A nanobody against a putative Se/S carrier protein-like domain

The target is a putative Se/S carrier protein-like domain-containing protein from Eubacteriales, of which this sequence may be one domain: MKCEIKLGSVTNAQRGSKLLRRYGIKPTVSRIENPAVGDGCGFVIGIDCADCDTAKSLLAQNGIRILGVREL

The site spans two helices and the neighbouring strands and loops. All structures and binding outcomes here come from a structure prediction model, not from measurement.

The starting binder is a 126-residue nanobody: QVQLQESGGGLVMTGGSLRLSCAVSGRTYDISLLAWFRQAPGKEREFVSGMNWNNGRTYSADSVKDRFTISRDKTKNTVYLQMNSLKPEDTAVYYCAAFALTPTGNGGEYTVTIYWGQGTQVTVSS

In silico complex, binder last:
């Protein structure tokens, strides 16, 4: 149902969210409170899984580095 | 590796319609998004409409979402952009683009490669 795309900063999460809304994708932004060892600080964008590959492609095209993706 | 050929551009009056075609060939299994972009003189290339290659979900910029429809003919590997109620501000070179998404091997990191067509001119006159 939900796909989480991990980004490295609040700035990239905000840029990514704004970009995705421009394409009609409705993202949520949340902070990683308890990252796994090696994850570091970061933010995730939550989206419908049907949009996941599209979102990854758009973020990458716009220079927003994706640090990880997981499905919930 | 992915080849794109656009067609269907031309001159049309305000209020008219055009249908653009994008024939896709080559290694298509990595494609995630097939999209139309446009670029008017002196402006940056902007997103118009796109389709998730695998699940068919469509996306459109707000400025065109009520007037443009993207579709696909899987038997011909061709994507269409039906453009209705055209306005002079729709005048631009329209490009088809295929986004190919590849994992980097670094735990969910991805790279994207974009294949562009050569573009087709759409001119809307009053």
């Amino acid at each position: 149902m939900k796909c989480e795309i991990k980004l490295g900063s609040v700035t990239n999460a905000q840029r990514g969210s704004k970009l995705l809304r421009r394409y009609g994708i409705k993202p949520t932004v949340s902070r990683i409170e308890n990252p796994a060892v090696g994850d570091g600080c970061g933010f995730v964008i939550g989206i419908d899984c049907a949009d996941c590959d599209t979102a990854k492609s758009l973020l990458a095209q716009n220079g927003i580095r994706i640090l990880g993706v997981r499905e919930l | 590796q992915v080849q794109l050929q656009e067609s269907g551009g031309g001159l049309v009056m305000t209020g008219g319609s055009l249908r653009l075609s994008c024939a896709v060939s080559g290694r298509t299994y990595d494609i995630s998004l097939l999209a139309w972009f446009r670029q008017a003189p002196g402006k940056e290339r902007e997103f118009v409409s796109g389709m998730n290659w695998n699940n068919g979900r469509t996306y459109s910029a707000d400025s065109v979402k009520d007037r443009f429809t993207i579709s696909r003919d899987k038997t011909k590997n061709t994507v269409y952009l039906q453009m209705n109620s055209l306005k002079p501000e729709d005048t631009a070179v329209y490009y088809c683009a295929a986004f190919a998404l590849t994992p980097t091997g670094n735990g969910g990191e991805y790279t994207v490669t974009i294949y562009w067509g050569q573009g087709t001119q759409v001119t809307v006159s009053s």

Numbering runs sequentially along each chain, not by an antibody scheme. The binder's CDR2 meets an acidic patch at target Asp48 and Asp51. CDR1 rests on the adjoining helix at target Asp53, Thr54 and Ser57, while CDR3 covers that helix from Lys56 to Gln61. Framework Phe47 lies against target Tyr23. Every mutation is in the binder, and each design is made from and compared with the reference, the best design so far.

The first design carries Asn55Glu and Gly108Arg, and it is predicted to bind about as well as the starting nanobody. Glu55 touches target Ala50 but gives up the hydrogen bond to its backbone. Binder Asn52 picks up such a bond, which may compensate. Arg108, like the glycine, only grazes the target. The reference is unchanged.

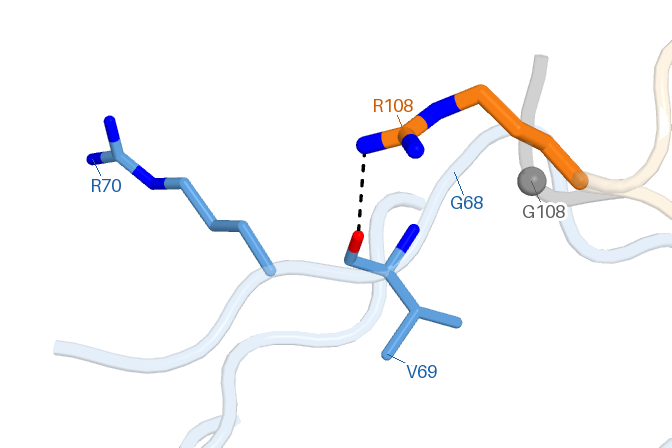
Gly108Arg, with the old residue in gray, the new in orange, and target Gly68, Val69 and Arg70 in blue. Each close-up shows one of several predicted models, with close polar atoms joined by dashes; the text goes by what most predictions agree on, which may be fewer bonds.

Relative to the reference, Gly108His with Val112Tyr is predicted to bind worse. His108 finds no steady partner, and Tyr112 lies on target Ala60 and Gln61 just as valine does. The ring may be an awkward fit against the helix, but the contacts do not settle the cause. Neither mutation is kept.

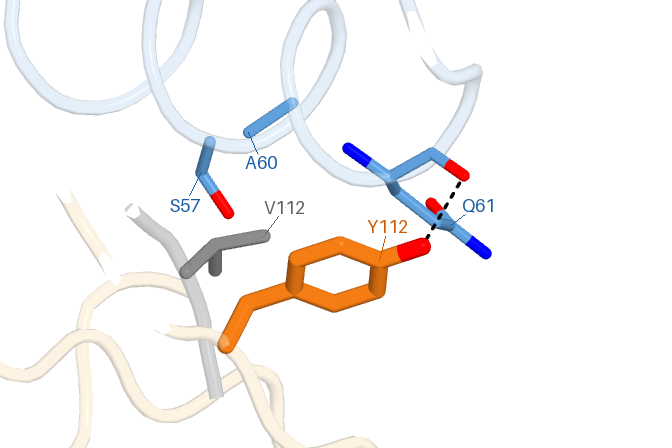
Val112Tyr beside target Ser57, Ala60 and Gln61.

With Phe99Ser, Leu101Trp and Val112Leu, modelled binding gets far worse. The original side chains cover target Lys56, Ser57, Ala60 and Gln61, whereas the variant cannot be placed reliably. Removing one ring while enlarging two other side chains plausibly spoils the fit of this nonpolar surface. The reference stands.

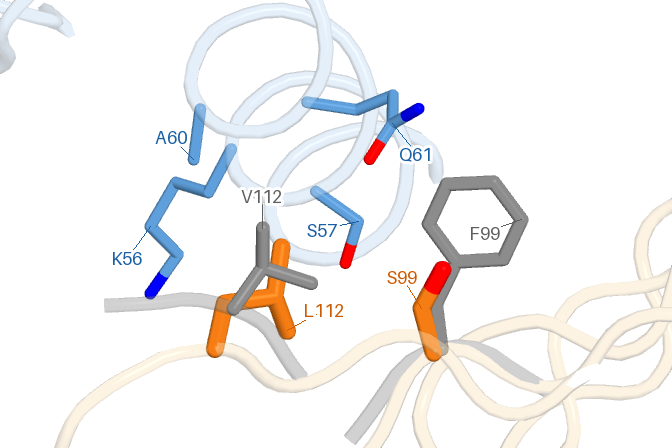
Val112Leu and Phe99Ser laid onto the reference pose, with target Lys56, Ser57, Ala60 and Gln61.

Against the reference, the design with Phe99Leu and Tyr110Asp roughly ties on predicted affinity. Leu99 holds target Ser57 but not Gln61. Asp110 replaces tyrosine's hydrogen bond and packing at target Lys56 with a salt bridge, while binder Glu109 loses its bridge to target Arg65. Gains and losses may cancel, and the pair is not adopted.

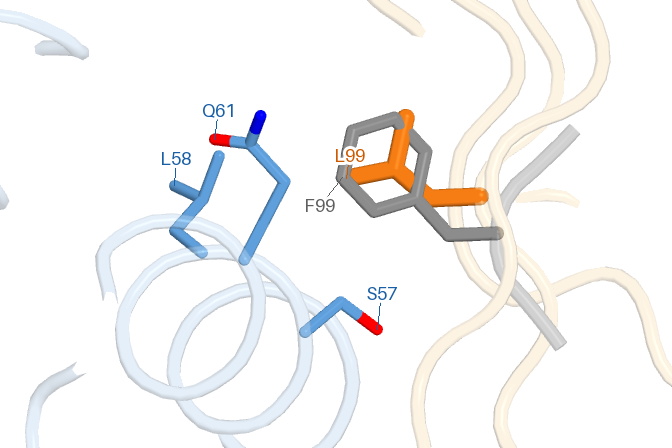
Phe99Leu beside target Ser57, Leu58 and Gln61.

After Gly108Tyr and Ile114Val, the nanobody is expected to bind more tightly. Where glycine hardly reaches the target, Tyr108 lies on target Gly68 and Val69. A strand glycine leaves its backbone exposed, a surface that can suit a flat ring. Val114 preserves the contact with target Gln61. Either mutation could contribute, and both enter the new reference.

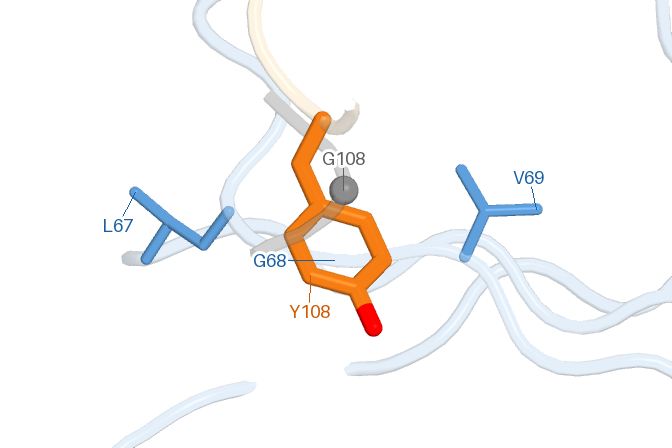
Gly108Tyr beside target Leu67, Gly68 and Val69.

A design with Asn52Leu, Tyr59His and Tyr108Leu is predicted to bind far more weakly than this reference. It has no dependable pose. In the reference, binder Asn52 hydrogen-bonds to target Thr54, and Tyr59 bonds to target Asp51 and Thr54 while touching Ile25. The shorter histidine may not span these partners, though the two leucines also remove a polar group and a ring. All three are dropped.

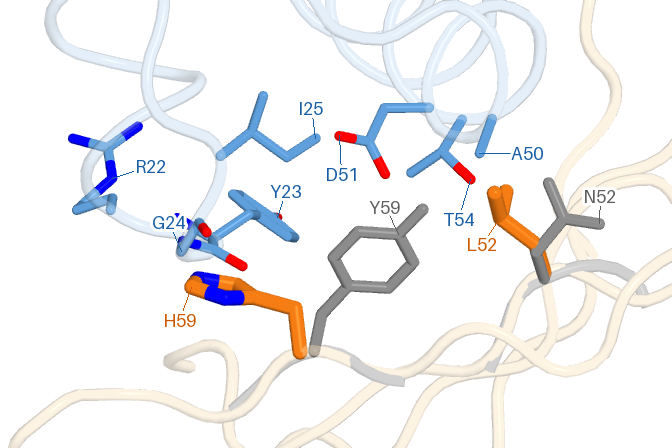
Tyr59His and Asn52Leu laid onto the reference pose, near target Tyr23, Ile25, Asp51 and Thr54.

Relative to the reference, Ser32Ala alone is computed to bind worse. Without the hydroxyl, the hydrogen bond to target Ser57 disappears, and alanine only brushes target Asp53 and Ser57. Binder Tyr108 also slips off target Val69. This single change suggests that the small polar contact matters, and serine stays.

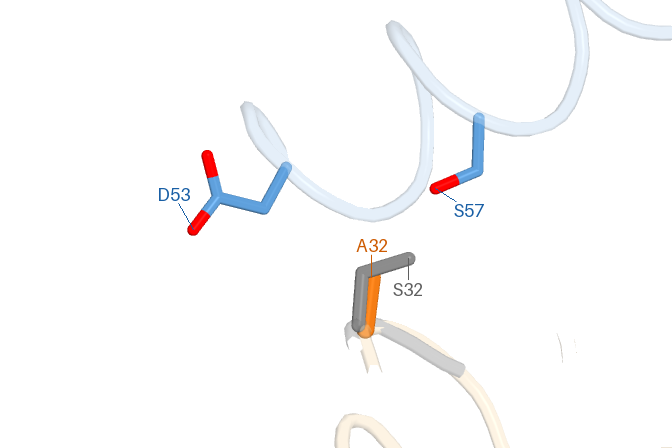
Ser32Ala beside target Asp53 and Ser57.

When Phe99Ser, Tyr108Gln and Val112Gln come together, predicted binding falls sharply. The model finds no convincing placement. Polar side chains replace three that pack against the target's helix and strand, and they probably cost more to remove from water while covering those surfaces less well. The design is set aside.

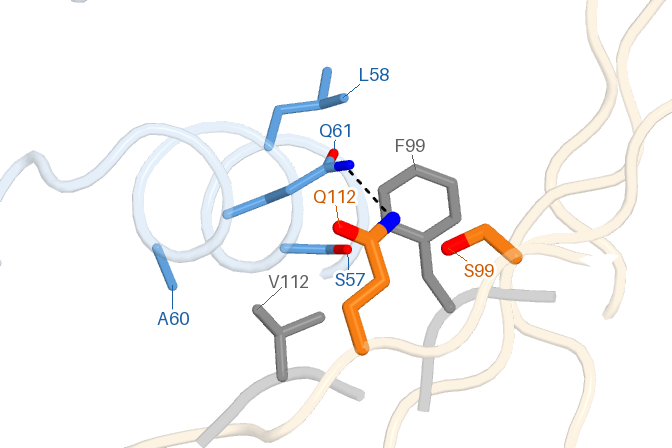
Val112Gln and Phe99Ser with target Ser57, Leu58, Ala60 and Gln61.

Against the reference, the Pro103Ser design wins on predicted affinity. Neither proline nor serine contacts the target steadily. Elsewhere, binder Tyr110 gains packing against target Ile66, while Tyr108 loses target Val69. Proline restricts the backbone, so its removal may let CDR3 settle differently. This design becomes the reference.

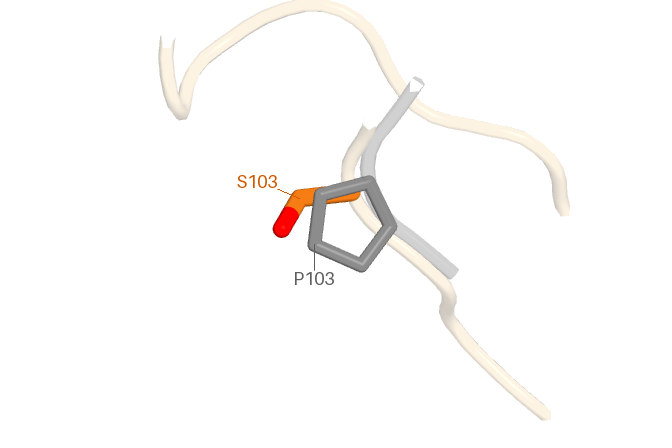
Pro103Ser, with no target residue close enough to be drawn.

After Phe99Tyr, the nanobody is expected to bind much as before. The ring still covers target Ser57 and Gln61 and now also touches Leu58. The site appears to have room for the hydroxyl without rewarding it, and the reference keeps phenylalanine.

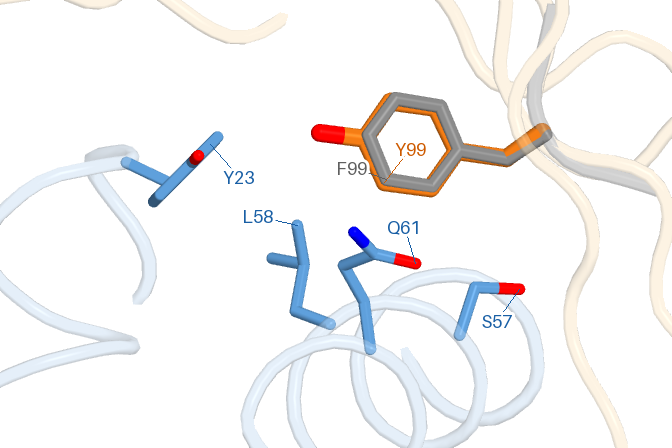
Phe99Tyr among target Tyr23, Ser57, Leu58 and Gln61.

The design with Ser32Tyr, Arg57Lys and Tyr108Asn is modelled as far weaker than the reference. Its pose is too uncertain to interpret. Binder Arg57 normally bridges target Asp48 and Asp51, and lysine retains the charge but lacks the broad guanidinium group suited to two carboxylates. Bulk at position 32 or loss of the ring at 108 could also be responsible. None is retained.

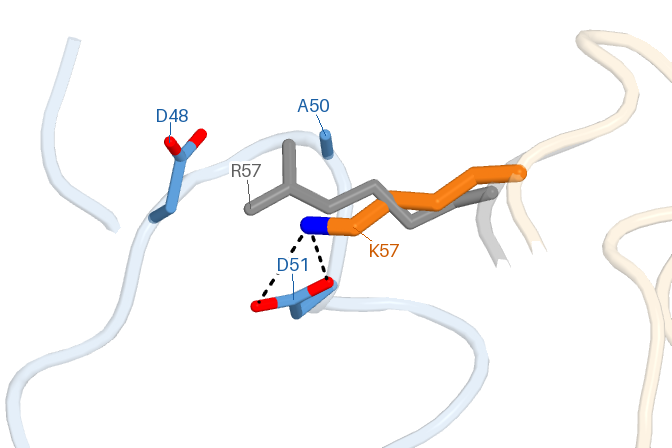
Arg57Lys beside target Asp48, Ala50 and Asp51.

Relative to the reference, the combination of Phe99Val, Tyr108Ser and Val112Ile is predicted to bind far worse. No trustworthy pose emerges. Positions 99 and 112 remain nonpolar, so shape may matter: a short, branched valine might not reach target Ser57 and Gln61 as phenylalanine does. Its effect cannot be separated from the others, and the reference holds.

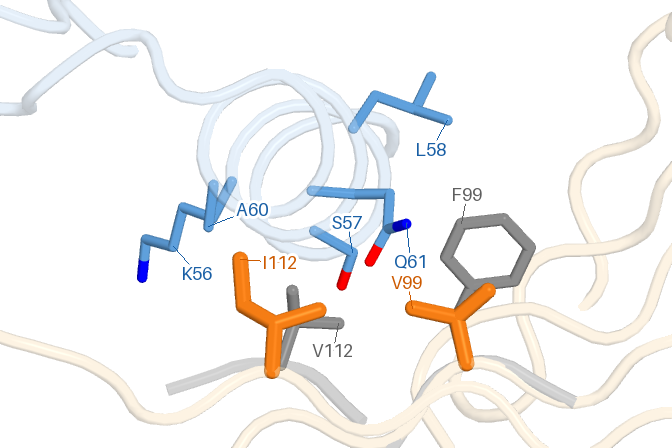
Val112Ile and Phe99Val laid onto the reference pose, near target Ser57, Leu58, Ala60 and Gln61.

With Tyr108Arg, computed binding stays about where it is. The packing against target Gly68 is lost, and arginine merely skims target Ile66. The ring's contact therefore seems dispensable in this background, which cautions against crediting it alone for the earlier gain. Tyrosine remains in the reference.

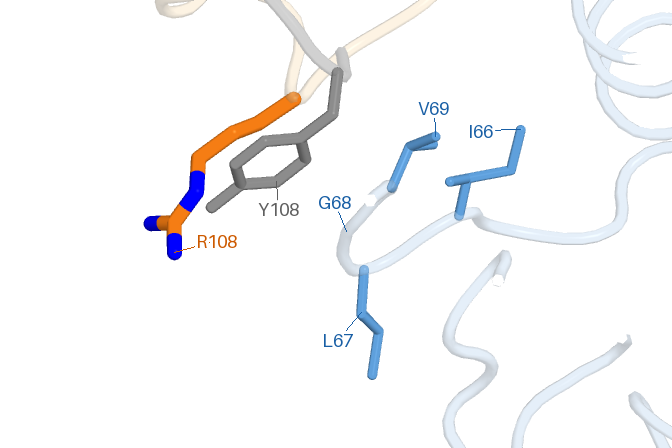
Tyr108Arg beside target Ile66, Leu67, Gly68 and Val69.

Against the reference, the design with Ser32Leu, Leu101His and Tyr110Gln loses heavily on predicted affinity. Leu32 touches target Asp53 but cannot hydrogen-bond to Ser57. His101 scarcely reaches target Lys56, Gln110 leaves it, and binder Val112 and Val114 both lose target Gln61. New contacts from binder Leu33, Phe47 and Asn52 apparently cannot offset this loosening, and the design is discarded.

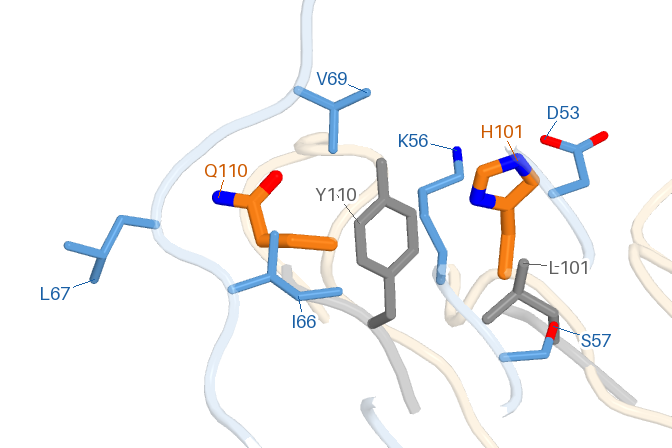
Tyr110Gln and Leu101His near target Asp53, Lys56, Ile66 and Leu67.

After Ser32Leu and Tyr110His, the nanobody is expected to bind far more loosely. The hydrogen bond to target Ser57 again disappears, and His110 holds neither target Lys56 nor Ile66. Binder Phe99 and Leu101 also lose contacts with the helix, suggesting that the disturbance spreads beyond the mutated positions. Neither change is carried forward.

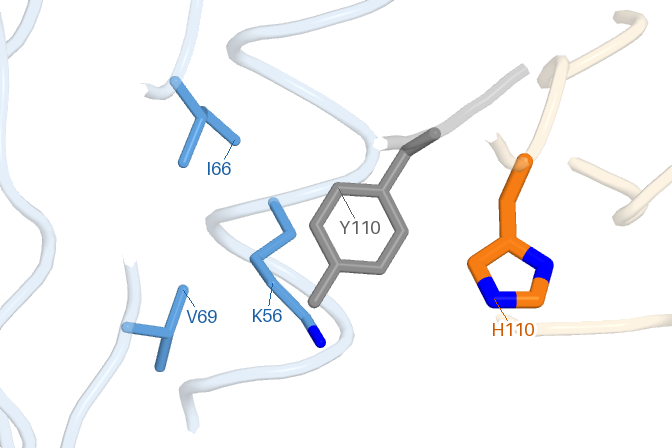
Tyr110His with target Lys56, Ile66 and Val69.

A design combining Ser32Tyr, Leu33Glu and Tyr108Ala is predicted to bind far more weakly than the reference. The model cannot position it with confidence. Glutamate puts a negative charge where leucine rests on target Thr54, near the acidic Asp51 and Asp53, so repulsion is plausible. Crowding by Tyr32 and lost packing at 108 may contribute. The reference is retained.

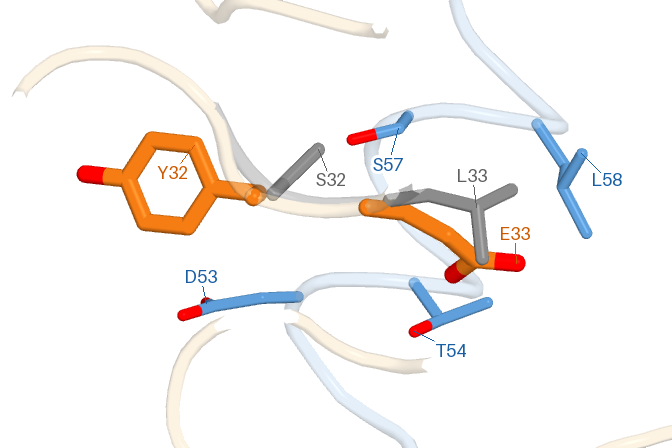
Ser32Tyr and Leu33Glu laid onto the reference pose, with target Asp53, Thr54, Ser57 and Leu58.

Relative to the reference, the design with Asp30His, Asn52Ala and Asn54Lys is predicted to bind better. Direct contacts do not explain this: His30 and Lys54 have no steady partners, and Ala52 gives up the hydrogen bond to target Thr54. Removing an acid and adding a base may improve long-range attraction to the target's acidic patch, but no mutation is tested alone. All three are kept.

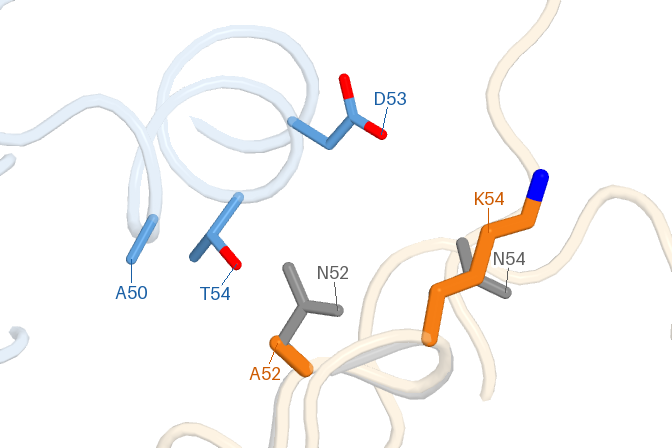
Asn52Ala and Asn54Lys near target Ala50, Asp53 and Thr54.

The best design overall thus carries Asp30His, Asn52Ala, Asn54Lys, Pro103Ser, Gly108Tyr and Ile114Val. It is predicted to bind far better than the starting nanobody, with moderate confidence in the modelled interface. Its sequence is: QVQLQESGGGLVMTGGSLRLSCAVSGRTYHISLLAWFRQAPGKEREFVSGMAWKNGRTYSADSVKDRFTISRDKTKNTVYLQMNSLKPEDTAVYYCAAFALTSTGNGYEYTVTVYWGQGTQVTVSS

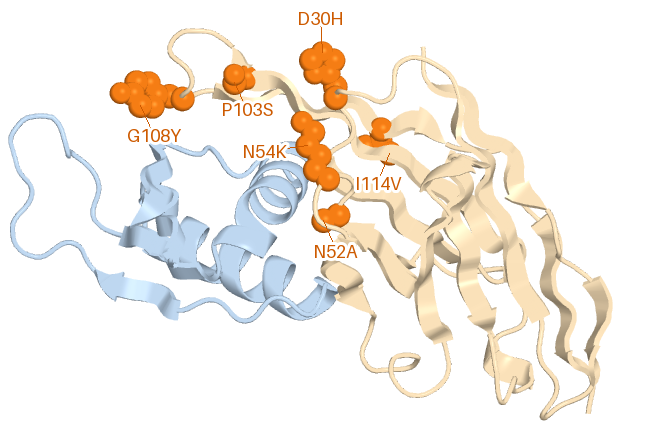
The final complex, with the target in pale blue, the binder in pale orange and the side chains that differ from the start as orange spheres.

For this target, the predictions favor a binder that pairs polar anchors with closely fitted packing. Binder Arg57 offers a broad positive group to target Asp48 and Asp51, Tyr59 reaches target Asp51 and Thr54 with a hydroxyl-bearing ring, and the small Ser32 hydrogen-bonds to target Ser57. Of these, only Ser32 is tested alone. Binder Leu33, Phe99, Leu101, Val112 and Val114 give the helix a nonpolar cover, while framework Phe37 and Phe47 meet target Tyr23. Position 99 appears to need a sizeable side chain such as phenylalanine, tyrosine or leucine, and position 110 one that engages target Lys56.

The predicted gains come with changes around this core: serine for proline at 103, tyrosine at 108 together with valine at 114, and a more positive set of residues across CDR1 and CDR2. The predictions disfavor losing the serine at 32. Less certainly, since the evidence comes from combined mutations, they also disfavor small residues at 99, larger ones at 112, an acid at 33, replacement of Arg57 or Tyr59, and changes at 101 and 110 that release target Lys56.